# Reading a minibinder's interface with a pre-mRNA splicing factor

A tyrosine sits in a loop of our target, a pre-mRNA splicing factor, at a site that also includes an arginine, a proline and several aspartates. What should a helical minibinder of 82 residues offer such a surface?

Target sequence: MSRHHPDLVMCRKQSGIAIGRLCDKCDGKCPVCDSYVRPTTLVRICDECSFGNYQNKCVVCGGEGISDAFYCFECTRLEKDRDGCPKIINLGSSRTDLFYQKKTNRTF

Starting binder sequence: SSARRARLRRILIALMEYVRDGSPGLSKKEKRSILRLLRKRRRLLKEIKNGEIEDEEEQENIMAYTEVVIMKIIEFIRARNQ

In silico complex, binder last:
């Protein structure tokens, strides 16, 4: 069962080559189900979610990205890694959207 | 497993000290971001030790990911010093 807020909607557009990023609060957790991950299956996002104001933003909460996102084993086994871009796109009604415009902080 | 966790904790503490106090060639922003990641990993290992994370598969995931975080940070620092 997903641990994300039930009102949140994922992009689901076709994934490109860009790797999804996570902030420090979301780091190490699957963006689909919020389970702790092993670093096996990278999250790919669509080109639109990797561009402009969304560049290097956490795919879950919109905060500054500091690490690569991975799917958990369960989501990979159920092939949810093939369901398209998992970036949350309806953050306009949440407090995390207000922080989406924070300064960019690049890390490893 | 408790030996693995203890070893990882010692590595995290040493790496945090190096990033904070050493001369790794990192900007202030880079140091801050790296330290946040390392502190989170240390906290999760403490939660495992304290019994707050009981599921064995979850514990393994946290430890395996911690090893990758350590390796990637070391590699990042080496790349900056070249």
């Amino acid at each position: 069962m997903s641990r994300h807020h039930p009102d949140l909607v994922m992009c689901r557009k076709q994934s490109g080559i860009a790797i999804g990023r996570l902030c420090d609060k979301c780091d190490g957790k699957c963006p689909v189900c919020d389970s702790y991950v092993r670093p096996t299956t990278l999250v790919r996002i669509c080109d639109e979610c990797s561009f402009g104001n969304y560049q290097n933003k956490c795919v879950v909460c919109g905060g500054e990205g500091i690490s690569d996102a991975f799917y958990c084993f369960e989501c990979t086994r159920l092939e949810k890694d093939r369901d398209g871009c998992p970036k949350i796109i309806n953050l306009g009604s949440s407090r995390t959207d207000l922080f989406y415009q924070k300064k960019t902080n690049r890390t490893f | 497993s408790s030996a693995r966790r203890a070893r990882l904790r010692r590595i995290l503490i040493a790496l945090m000290e190096y990033v904070r106090d050493g001369s790794p060639g990192l900007s202030k922003k880079e140091k801050r971001s790296i330290l946040r990641l390392l502190r989170k990993r240390r906290r999760l290992l403490k939660e495992i030790k304290n019994g707050e994370i009981e599921d064995e598969e979850e514990q393994e995931n946290i430890m395996a990911y911690t090893e990758v975080v350590i390796m990637k940070i070391i590699e990042f620092i080496r790349a900056r010093n070249q």

Every structure here comes from a model, and every effect on binding is predicted from those structures rather than measured. Each step makes one mutation in the current lead, the best design so far, and is ranked against it.

## Along the target's loops

What happens with p.Asn61Tyr, in the binder's third helix? The variant ranks worse, and the starting design remains the current lead. Binder Asn61 hydrogen-bonds to the backbone of target Tyr36 and to target Arg38, while resting against both and against Val37 between them. The tyrosine variant cannot be placed reliably, so its contacts are unknown. A small amide can both donate and accept hydrogen bonds at close quarters, and a bulky ring probably cannot stand in for it.

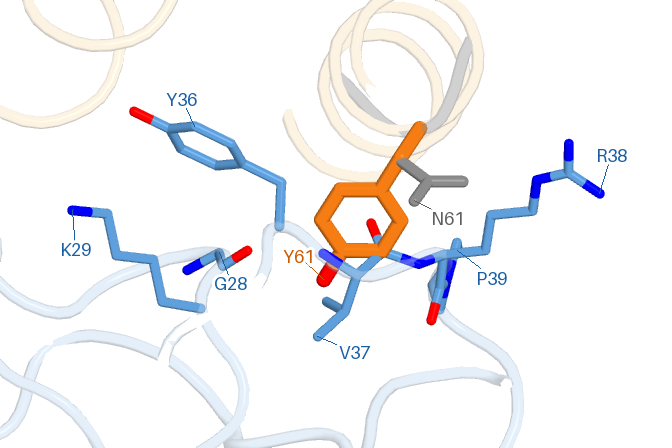
The p.Asn61Tyr variant is laid onto the earlier design's pose, with the old side chain gray, the new one orange, and target residues including Tyr36, Val37 and Arg38 blue. These views use one predicted model apiece and draw its polar contacts as dashes; a bond that most other predictions lack is treated as absent in the text.

How does p.Glu58Gln fare, about a turn earlier on the same helix? It ranks far better and becomes the current lead. The glutamate lies against target Tyr36; glutamine keeps that contact and adds a hydrogen bond to the Tyr36 backbone. Binder Ala64 also comes to rest on target Arg38. Turning a carboxylate into an amide both removes a negative charge and supplies a hydrogen-bond donor, and this step alone cannot separate the two effects.

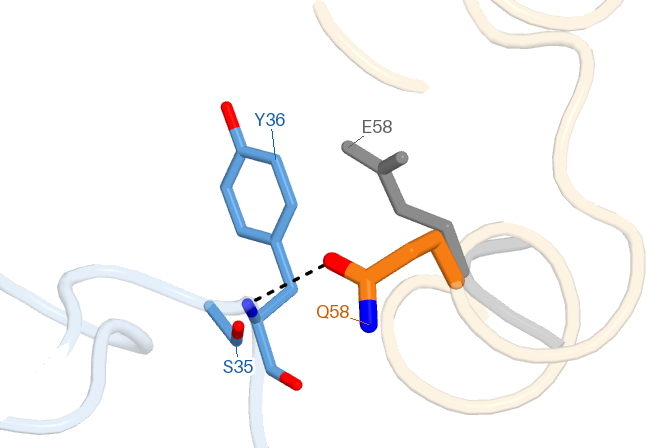
The p.Glu58Gln mutation is shown beside target Ser35 and Tyr36.

And p.Leu37Arg, in helix 2? The design ranks better, so the arginine is carried forward. Leucine touches target Asp27 and Ile66 but has nothing to offer the aspartate's charge. Arginine keeps the Ile66 contact and forms a salt bridge with Asp27. Its hydrocarbon stem and positive tip seem well matched to a spot where a nonpolar residue adjoins an acidic one.

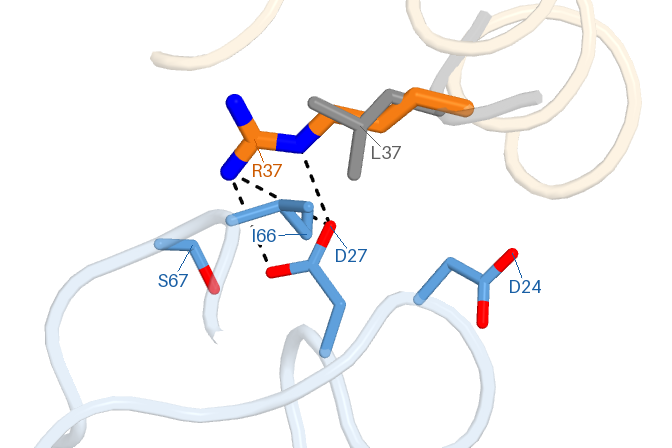
Target Asp24, Asp27, Ile66 and Ser67 are drawn around p.Leu37Arg.

With Gln58 and Arg37 now in the binder, what does p.Asn61Tyr do? It ranks far worse, and asparagine stays. Once more, no dependable placement emerges to compare with the asparagine's contacts along target Tyr36, Val37 and Arg38. The gains elsewhere apparently do not make those contacts dispensable.

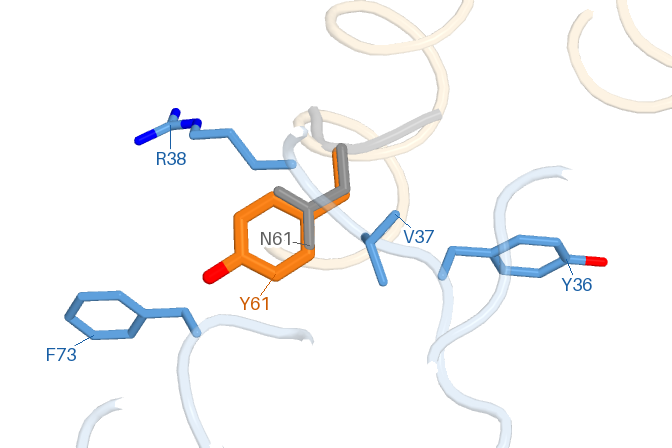
The p.Asn61Tyr mutation appears with target Tyr36, Val37, Arg38 and Phe73.

## Around target Pro39

Farther along helix 3, what comes of p.Val68Met? This variant ranks better and takes over as the current lead. Both side chains lie against target Pro39, so the gain involves no new partner. Methionine is longer and more flexible than the branched valine and may settle more snugly on the proline ring, though the contacts alone do not establish that.

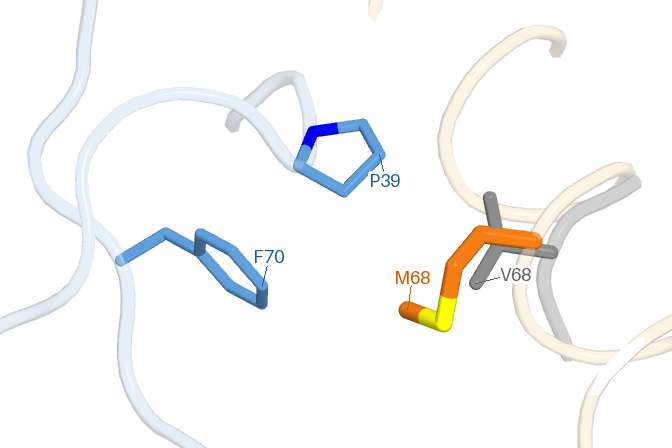
Target Pro39 and Phe70 are shown beside p.Val68Met.

What if one ring replaces another on this helix, as in p.Tyr65His? The result ranks far worse, and tyrosine is retained. Binder Tyr65 hydrogen-bonds to target Asp27 and spreads across Asp27, Gly28, Val37, Pro39 and Phe70. Histidine finds a hydrogen bond to the backbone of target Val37 but keeps only the packing against Pro39, and binder Asn61 stops leaning on target Tyr36. The smaller ring seems too short to span the separate stretches of loop that tyrosine ties together.

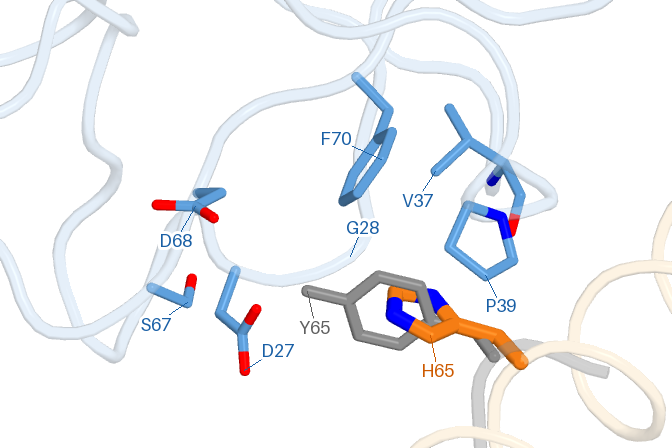
The p.Tyr65His mutation is seen among target residues including Asp27, Val37, Pro39 and Phe70.

## From helix 2 into helix 3

How does the design respond to p.Arg32Lys in helix 2? Its rank is about the same, and the current lead stands. Neither side chain makes a lasting contact with the target, and the exchange preserves the positive charge, so the interface probably sees little difference.

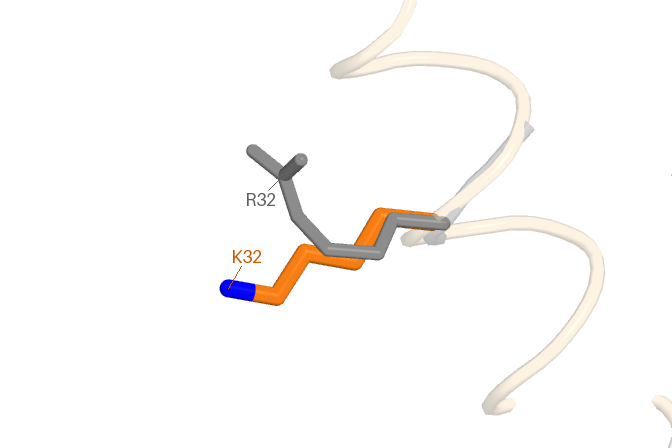
The p.Arg32Lys mutation is shown with no target residue close enough to draw.

What about p.Glu54Pro, in the binder loop before helix 3? The ranking hardly moves, and the mutation is not kept. Neither residue engages the target steadily. Proline restricts the backbone and removes its hydrogen-bond donor, but this loop appears to tolerate that without gaining from it.

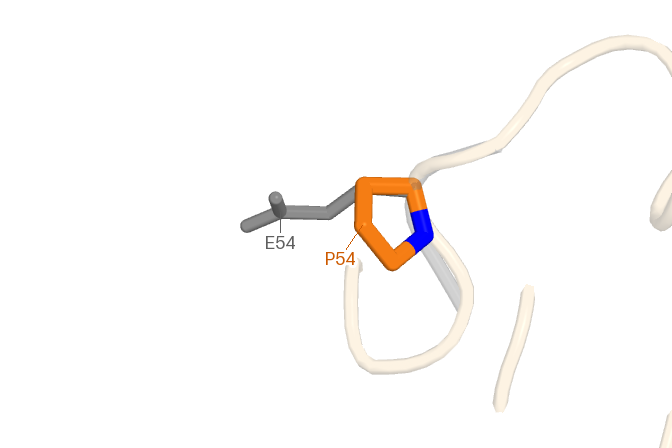
This view of p.Glu54Pro has no target residue within drawing range.

Where does p.Gln58Ile, in helix 3, leave us? It ranks about level with the current lead, which keeps its glutamine. Isoleucine still lies against target Tyr36, but the backbone hydrogen bond goes, as does the packing of binder Asn61 on that tyrosine. Now compare all three residues tried here. Two uncharged side chains do similarly well, while glutamate ranks far below glutamine, so shedding the charge may matter more than making the hydrogen bond. Nonpolar contact from isoleucine could also compensate for the missing bond.

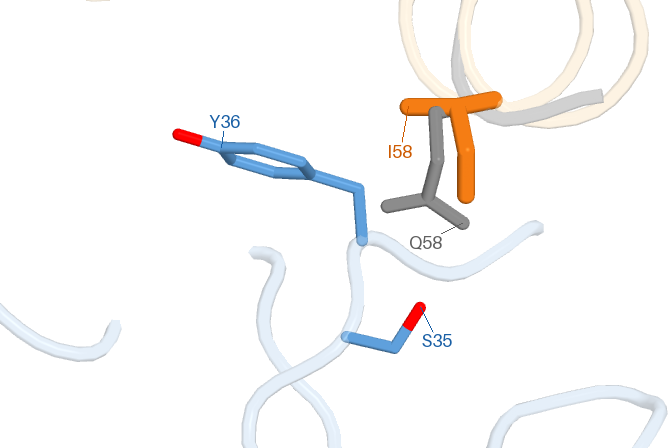
Target Ser35 and Tyr36 accompany p.Gln58Ile.

## Along helix 2

What follows from p.Arg37Asn? The variant ranks far worse and is set aside. Arginine's salt bridge with target Asp27 and its packing against Ile66 give way to glancing contact with both. Asparagine is shorter and uncharged, which plausibly explains the loss. Binder Arg41 picks up a salt bridge to Asp27, but that does not rescue the design, suggesting that it matters which position supplies the charge.

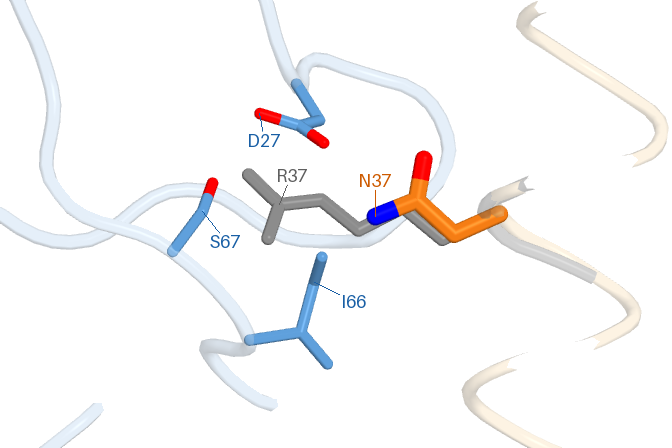
The p.Arg37Asn mutation is drawn with target Asp27, Ile66 and Ser67.

How does a charge reversal, p.Lys49Glu, compare? It ranks much the same, so lysine remains. Binder position 49 has no steady partner on the target with either side chain, which is probably why the sign of its charge counts for so little.

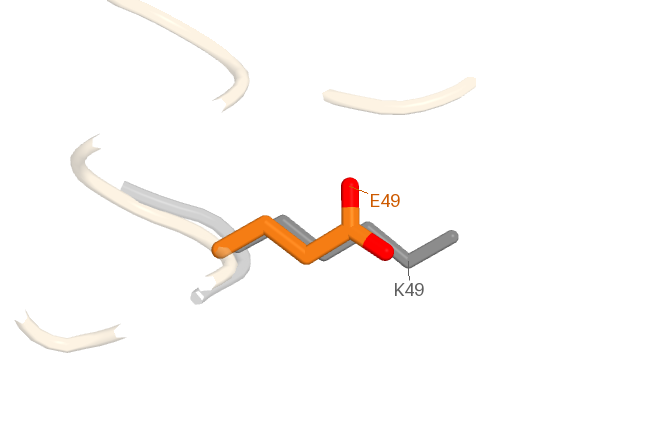
No target residue lies near enough to appear with p.Lys49Glu.

And what of p.Lys40Trp? This one ranks worse, leaving the current lead in place. Binder Lys40 hydrogen-bonds to the backbone of target Asp24, Lys25 and Asp27, whereas tryptophan only grazes Asp24 and Lys25. An ammonium group on a flexible chain can reach several backbone carbonyls at once. A rigid indole with a single donor probably cannot, however much surface it brings.

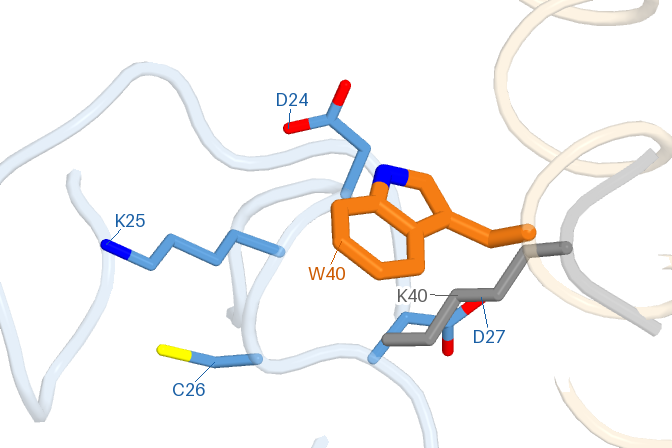
The p.Lys40Trp mutation is shown next to target Asp24, Lys25, Cys26 and Asp27.

## Across the binder's helices and loops

What does p.Arg9Ala do in helix 1? The rank is essentially unchanged, and arginine stays. Neither residue holds a contact with the target, so trimming the long side chain to a methyl group appears to take nothing from the interface.

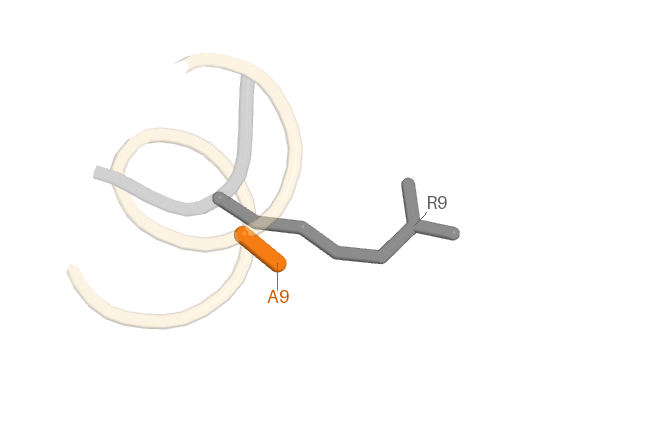
The close-up of p.Arg9Ala includes no target residue, as none is near enough.

Over in helix 3, how does p.Met71Glu turn out? It ranks about the same and is not carried forward. Although this helix supplies much of the interface, neither methionine nor glutamate at this position stays in touch with the target. Belonging to a contact helix does not make every side chain a contact residue.

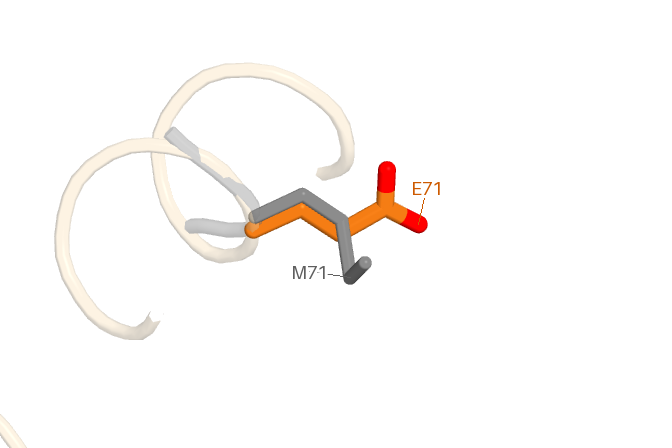
The p.Met71Glu mutation is pictured with the target beyond drawing range.

What is the effect of p.Ser27Thr, in the loop before helix 2? There is no appreciable change in rank, and the current lead holds. Threonine keeps the hydroxyl and adds a methyl group, but like serine it finds no steady partner on the target.

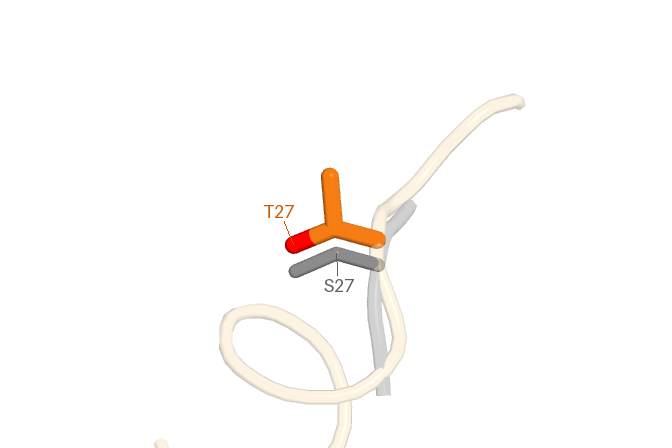
Shown here is p.Ser27Thr, with no target residue close enough to include.

Back in helix 2, what happens with p.Arg37Gly? The design ranks worse, and arginine is kept. Without a side chain, this position loses both the salt bridge to target Asp27 and the contact with Ile66, and glycine may also loosen the helix. Binder Met68 gains a contact with target Phe70, which does not make up the deficit. Leucine, asparagine and glycine all rank below arginine, consistent with a need for both reach and positive charge, though the contacts do not clearly explain why glycine costs less than asparagine.

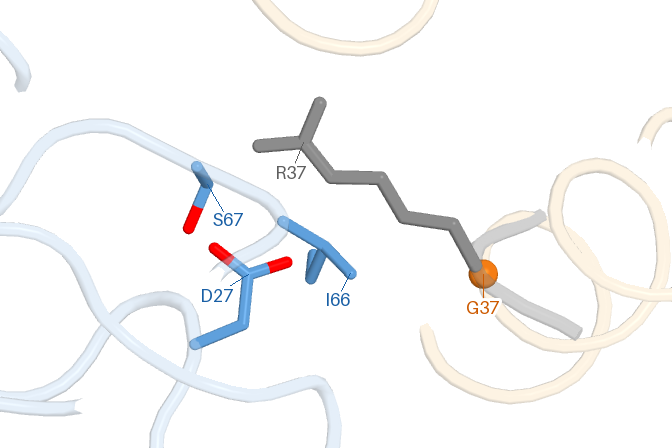
Target Asp27, Ile66 and Ser67 are drawn near p.Arg37Gly.

## Along helix 3

How does p.Glu57Gln rank? It comes out about even, so glutamate remains. In the current lead, binder Glu57 only brushes target Phe73, and glutamine makes no lasting contact. The hydrogen bond from binder Asn61 to target Arg38 also drops out, at no evident cost. The same acid-to-amide exchange that helps so much at neighboring position 58 does little here, presumably because this side chain is scarcely engaged.

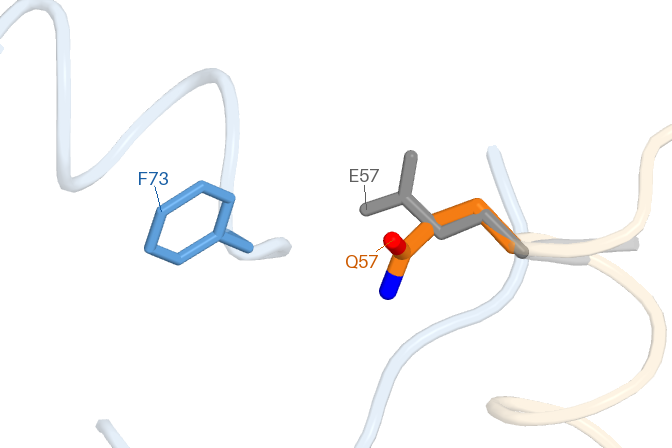
The p.Glu57Gln mutation is shown with target Phe73.

What does p.Asn61Tyr give now that the binder also carries Met68? It ranks far worse, and Asn61 stays. This time the tyrosine can be placed, and it lies against target Tyr36, Val37 and Arg38, as asparagine does. Missing are the hydrogen bonds to the Tyr36 backbone and to Arg38. Since the previous step loses the Arg38 bond without penalty, the backbone bond or the fit of a compact side chain is the likelier reason asparagine is preferred.

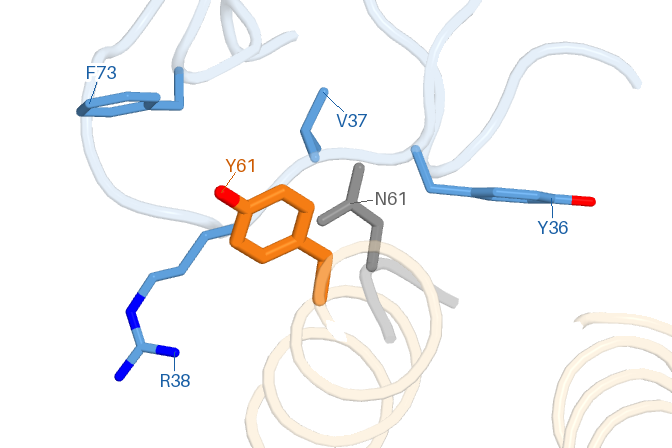
Target Tyr36, Val37, Arg38 and Phe73 are displayed with p.Asn61Tyr.

And how does p.Val69Thr fare? It ranks worse, so valine is retained. Neither residue contacts the target steadily, yet binder Arg37 loses its salt bridge with target Asp27, while binder Glu60 comes to lie against target Arg38. Threonine has nearly valine's shape, with a hydroxyl in place of a methyl group, and that polarity might disturb how the binder's helices sit together. Such an indirect effect is only an inference, since no direct target contact accounts for the result.

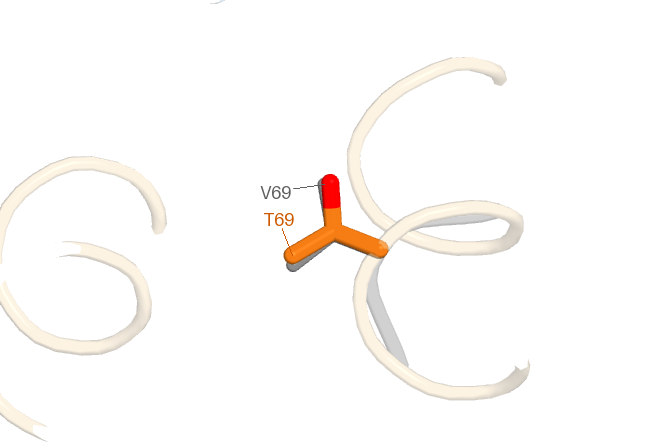
The p.Val69Thr mutation is shown without target residues, none being close enough to draw.

## The whole interface

Which design ranks highest overall? It is the one carrying p.Leu37Arg + p.Glu58Gln + p.Val68Met, which ranks far better than the start and has a confidently predicted interface.

Final binder sequence: SSARRARLRRILIALMEYVRDGSPGLSKKEKRSILRRLRKRRRLLKEIKNGEIEDEEQQENIMAYTEMVIMKIIEFIRARNQ

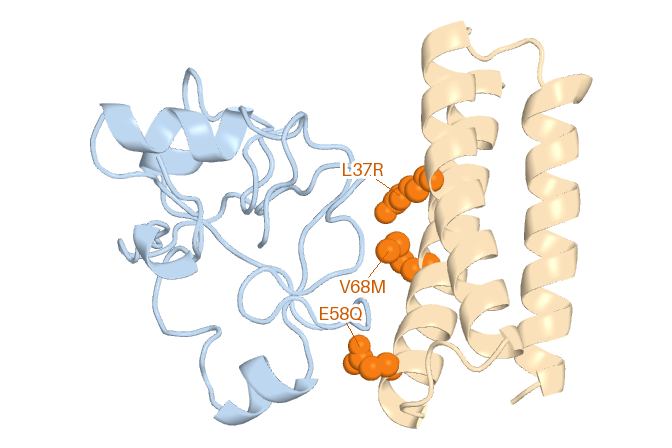
The whole final complex is shown with the target pale blue, the binder pale orange and the side chains that differ from the start as orange spheres.

So what does this target want from a binder? On helix 2, the predictions favor long, positively charged side chains facing the acidic loop. Binder Arg37 pairs with target Asp27 while resting on Ile66, and binder Lys40 hydrogen-bonds to the loop's backbone. Binder Arg36 adds a salt bridge with target Asp24, though no step tests it.

On helix 3, they favor an uncharged residue at position 58 against target Tyr36, with glutamine and isoleucine about equal. Binder Leu44, from helix 2, and Ile62 also lie against that tyrosine, and binder Ala64 meets target Arg38, all three untested. The preferred designs keep a compact, hydrogen-bonding asparagine at 61 and a tyrosine at 65 that reaches from target Asp27 to Pro39 and Phe70. They place a flexible, nonpolar methionine at 68 against target Pro39, with valine beside it at 69.

The predictions argue against an acid at binder position 58, tyrosine at 61, the smaller histidine ring at 65, short or uncharged residues at 37, tryptophan at 40 and a polar threonine at 69. The mutations tried at 9, 27, 32, 49, 54, 57 and 71 leave predicted binding about where it is.